Designing a nanobody against PhnH

The target is PhnH, a protein of the phosphonate C-P lyase system, from Alphaproteobacteria. Its site combines a largely nonpolar helix face with neighbouring strands and proline-containing loops.

Target sequence: MTQTVGIRPGFSDPVMGAQRSFRAVLDAMSRPGVIRSTSTGNPPPVPLSEATAAICLGLVDHDTPLWLAPAFDRPEVTAFLRFHCGCAIIDRPADAAFAITTGADLPPLGDFALGDDAYPEHSTTVIVQVDGLGTDGGLTLSGPGIETTHRLTVEGVRAGLWDDWAANRELFPRGVDLILVHGAKLAALPRTVAVDTPKED

Starting nanobody (VHH): EVQLVESGGGVVQPGGSLRLSCAASGSLRYVIAQYWYRQAAGIERELIATIYYDGSTDYVDSVKGRFTISRDNSENTMYLQMNSLRAEDTGLYYCAASVMSRPSVLLYWGQGTLVTVSS

Numbering runs sequentially along each chain and follows no antibody scheme. All structures and binding effects here come from computation, not experiment.

At the start, the binder's CDR1 and CDR2 loops lie against the target helix around L26 and reach the target loop around G145. CDR3 spreads from that helix across target F98, E121, D177 and P190. Each design is compared with the baseline, the best design so far.

1. The design swaps I32->Y in the binder's CDR1. Predicted affinity is much lower. The isoleucine rests on L26, M29 and S30 of the target helix, whereas the tyrosine variant cannot be placed reliably, so its contacts are unknown. A plausible reading is that the ring is too bulky for this space. The starting design remains the baseline.

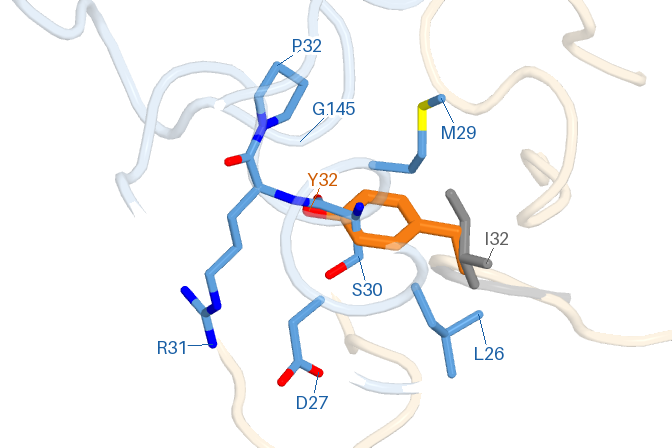
I32->Y laid onto the earlier design's pose near target L26, M29 and S30, with the old side chain gray, the new one orange and target residues blue. Here and below, any dashes link polar atoms that lie close in one sampled model; the text counts only contacts that most of the models share.

2. At the same position, I32->Q gives a far poorer predicted binder. Again no trustworthy pose emerges. Glutamine is slimmer than tyrosine, so bulk is probably not the whole story: its polar amide is likely a poor partner for target L26 and M29. The baseline keeps I32.

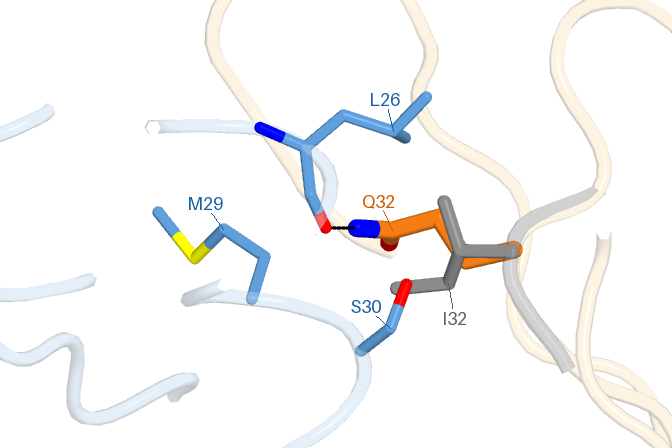
I32->Q beside target L26, M29 and S30.

3. In CDR2, the swap is Y53->R, and predicted affinity falls steeply. The tyrosine lies on target L26, D27 and S30 and hydrogen bonds to D27. Arginine could in principle pair with that aspartate, but the variant has no dependable pose. Losing the ring, or bringing a positive charge near target R23, may be responsible. Y53 stays.

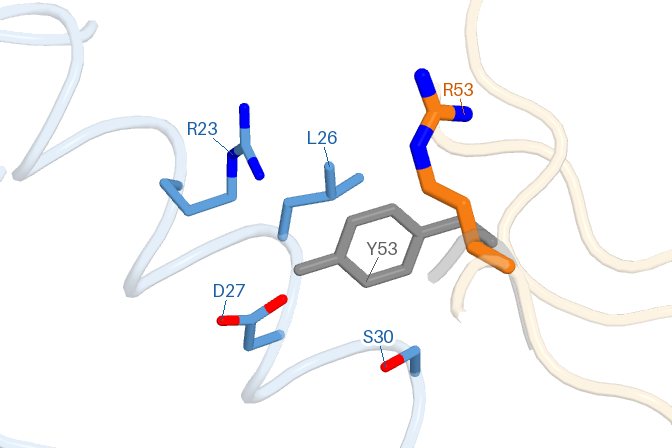
Y53->R with target R23, L26, D27 and S30.

4. The CDR3 swap P103->H makes a better predicted binder. Proline touches the target strand residues F98 and T125. Histidine sits against target A97 and F98 and hydrogen bonds to T125 through both backbone and side chain. Proline has neither a backbone NH nor a polar side chain, so the added bonding plausibly explains the gain. This design becomes the baseline.

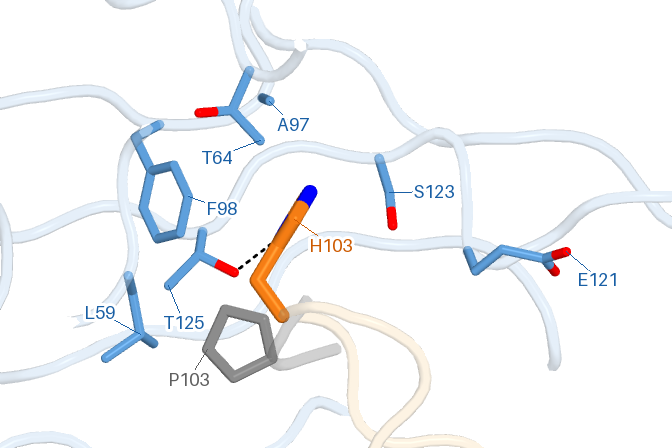
P103->H among target A97, F98, S123 and T125.

5. With L107->F, also in CDR3, predicted affinity is about the same. Leucine and phenylalanine both lie against target P144, F172 and T192. This patch appears to accept either hydrophobic side chain, and the ring finds no new partner. The baseline retains L107.

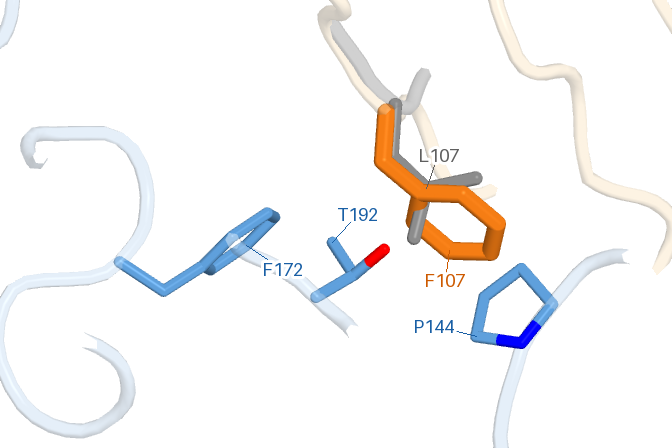
L107->F against target P144, F172 and T192.

6. This design combines Y53->W and D58->E in CDR2 with V105->T in CDR3. It is a much poorer predicted binder. Tryptophan keeps the hydrogen bond to target D27, but glutamate loses the salt bridge that aspartate makes with target R31. Threonine keeps valine's backbone bond to target D177 while giving up contact with M29. Binder Y52 also loses its bond to the target G145 backbone. Any of these losses could matter, and no single swap can be blamed. None is carried forward.

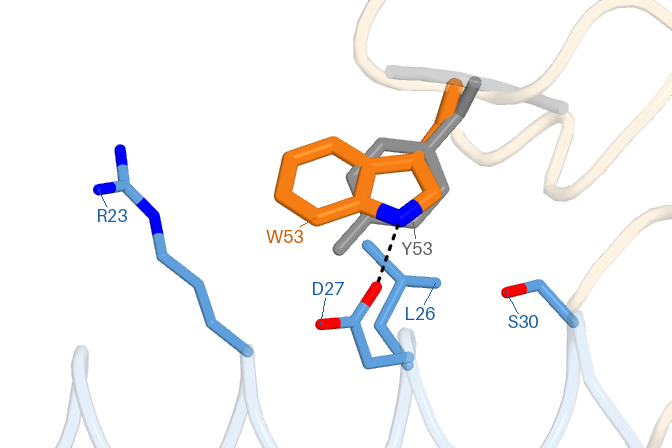
Y53->W with target R23, L26, D27 and S30.

7. Swapping H103->W in CDR3 leaves predicted affinity essentially unchanged. Tryptophan reaches a nonpolar cluster of target F22, V25, L59 and F98, but histidine's bonds to target T125 disappear, as does the backbone bond from binder V105 to target D177. Extra burial seems to offset the lost hydrogen bonding. H103 remains.

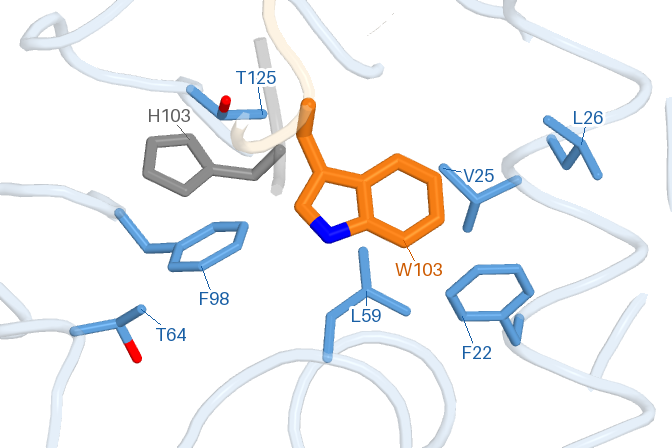
H103->W among target F22, V25, L59, F98 and T125.

8. The design makes the CDR2 swap Y52->D. Predicted affinity is far lower. Tyrosine spans target S30, R31 and G145 and hydrogen bonds to the G145 backbone, while the aspartate variant's placement is too uncertain to read. A short carboxylate probably cannot replace the ring's broad surface, even with an arginine nearby. The baseline stands.

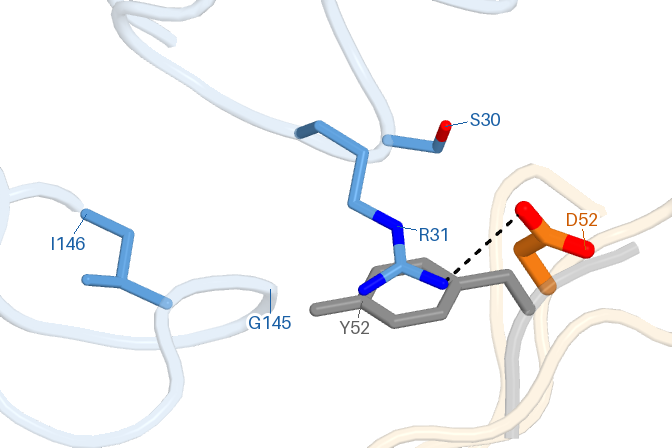
Y52->D near target S30, R31, G145 and I146.

9. Together, Y53->R and Y59->G in CDR2 and L106->F in CDR3 yield a much poorer predicted binder. In the baseline, Y53 lies on the target helix, Y59 only grazes target E147, and L106 rests on target P120 and E121. The variant offers no reliable pose for comparison. The arginine swap alone is damaging in design 3 and may suffice here, so the other two cannot be judged. All are dropped.

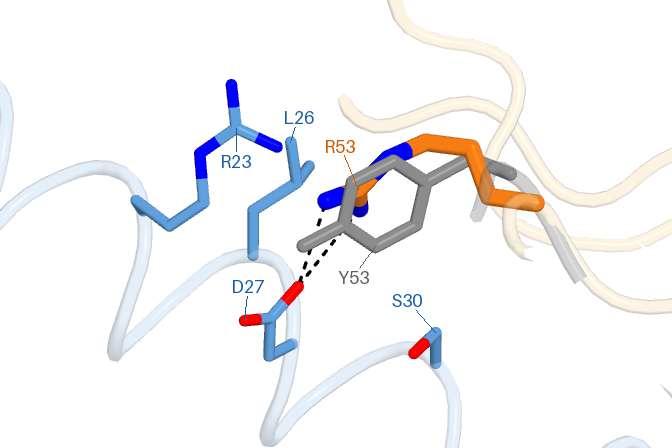
Y53->R beside target R23, L26, D27 and S30.

10. With V105->Y in CDR3, predicted affinity is higher. Valine contacts target M29 and P190 and bonds through its backbone to D177. Tyrosine leaves M29 but keeps the others, adding contact with target T192 and a backbone bond to R191. Binder H103 also gains a bond to the target A97 backbone. The larger residue may seat CDR3 more snugly, outweighing a little lost packing in CDR2. This is the new baseline.

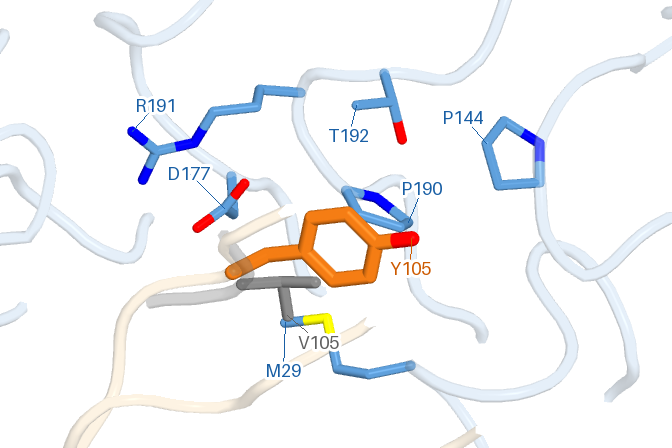
V105->Y with target M29, D177, P190, R191 and T192.

11. The CDR2 swap Y53->F makes little difference to predicted affinity. Removing the hydroxyl removes the hydrogen bond to target D27, but the ring still covers L26 and D27 and now touches R23. Read alongside the arginine swap, this suggests that the ring matters more than the bond. The baseline keeps Y53.

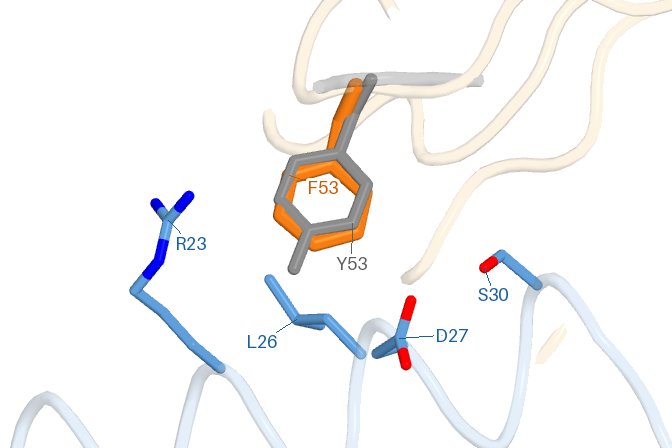
Y53->F against target R23, L26, D27 and S30.

12. In CDR1, Y35->L produces a poorer predicted binder. Tyrosine lies on target P144 and G145 and hydrogen bonds to the G145 backbone, whereas leucine reaches only P144. Binder H103 also loses its bonds to the backbone of target A97 and S123. Leucine presumably lacks the length and polar tip that suit this loop. Y35 stays.

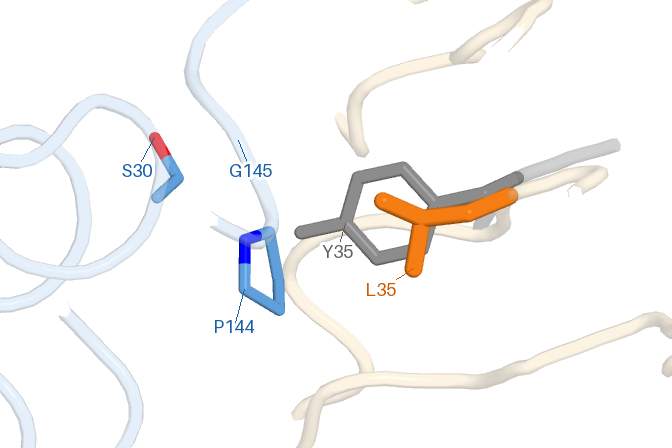
Y35->L near target S30, P144 and G145.

13. The design joins Y30->L in CDR1 with R102->M and Y105->W in CDR3. Predicted affinity holds roughly level. Leucine keeps contact with target F22 and adds L26. Methionine trades a salt bridge with target D61 for packing against E121 and H122. Tryptophan preserves the backbone bonds but turns from target P190 and T192 toward V25, L26 and M29, while binder M100 shifts from L26 and M29 to F22. Gains and losses may cancel, and the baseline is unchanged.

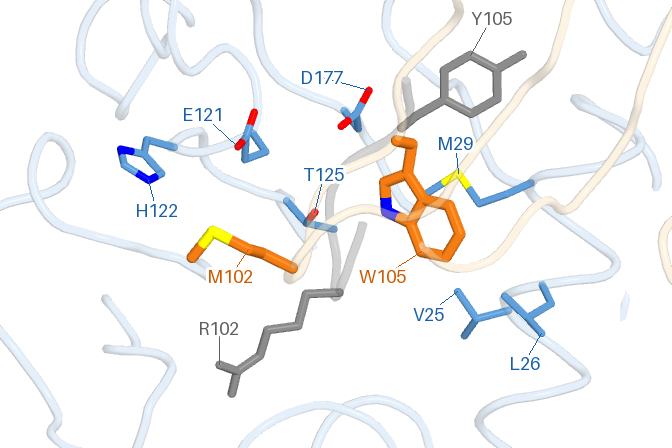
Y105->W and R102->M with target V25, L26, M29, E121, H122 and D177.

14. After the CDR2 swap Y52->A, predicted affinity is much lower. Tyrosine covers target S30 and R31, but alanine scarcely reaches R31, and binder Y35 loses its bond to the target G145 backbone. Y52 makes no hydrogen bond to the target in this baseline, so both the alanine and aspartate results point to ring packing as its likely contribution. It is retained.

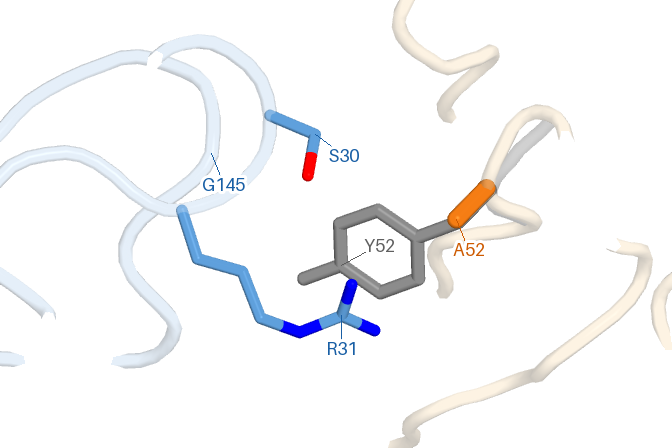
Y52->A beside target S30, R31 and G145.

15. This design carries I32->L in CDR1 with S98->R and L107->F in CDR3. It is a better predicted binder. Leucine keeps target M29 and S30 and also touches L26. Where serine only brushes target P144, arginine bonds to that residue's backbone and to T192, and lies along P190. Phenylalanine keeps target P144 and T192 but leaves F172. In the binder framework, Y37 takes over from Y35 in bonding to the target G145 backbone, and L47 and V60 meet target E147. Arginine's reach is an attractive explanation, since L107->F alone is neutral in design 5, but its effect is not isolated. All three swaps enter the baseline.

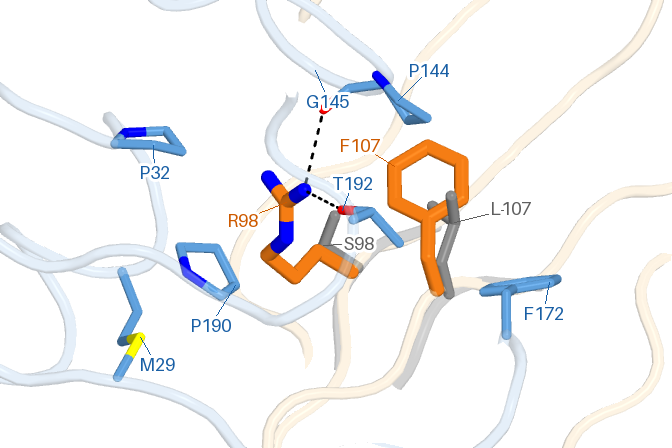
L107->F and S98->R among target P144, F172, P190 and T192.

16. The CDR1 swap L32->E lowers predicted affinity sharply. Leucine contacts target L26, M29 and S30, of which glutamate keeps only L26. Binder R98 and W109 also lose their packing against target P190 and P144, respectively. Burying a charge against this helix face is probably costly, in keeping with the glutamine result. L32 stays.

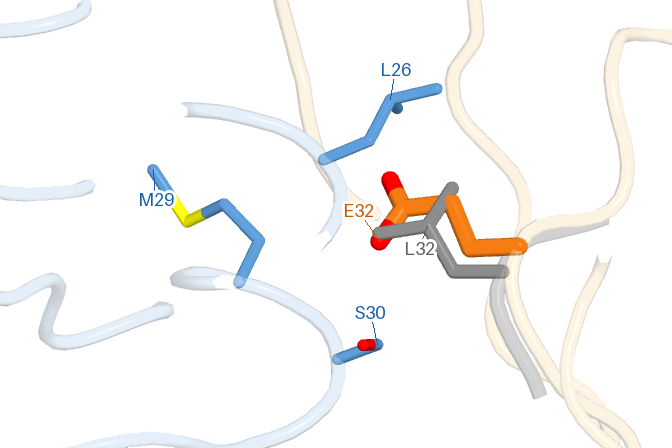
L32->E with target L26, M29 and S30.

The best design overall is design 15, a far better predicted binder than the start, with a confidently modelled interface. It carries I32->L, S98->R, P103->H, V105->Y and L107->F.

Final sequence: EVQLVESGGGVVQPGGSLRLSCAASGSLRYVLAQYWYRQAAGIERELIATIYYDGSTDYVDSVKGRFTISRDNSENTMYLQMNSLRAEDTGLYYCAARVMSRHSYLFYWGQGTLVTVSS

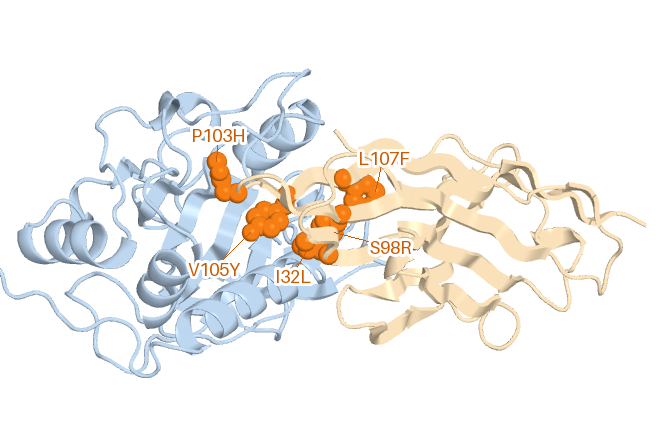
The whole final complex, with the target pale blue, the binder pale orange and the side chains that differ from the start as orange spheres.

What does this target want from a binder? Along its helix, the predictions favor a medium-sized aliphatic residue, isoleucine or leucine, at binder position 32. They favor aromatic rings beside it: tyrosine at 52 over target S30 and R31, and tyrosine or phenylalanine at 53 over target L26 and D27. At binder position 35, tyrosine suits the target's G145 loop better than leucine does.

In CDR3, the predictions favor histidine at 103, hydrogen bonding to the target's strands, and tyrosine at 105, near target D177. Each raises predicted affinity as a single swap. Tryptophan appears tolerated at both, although at 105 it is seen only in combination. Position 107 accepts leucine or phenylalanine. Arginine at 98, reaching target P144 and T192, is favored as part of a group of swaps.

The predictions argue against tyrosine, glutamine or glutamate at binder position 32, against shrinking the tyrosines at 35 and 52, and against replacing the ring at 52 or 53 with a charged side chain, even when the target offers an opposite charge nearby.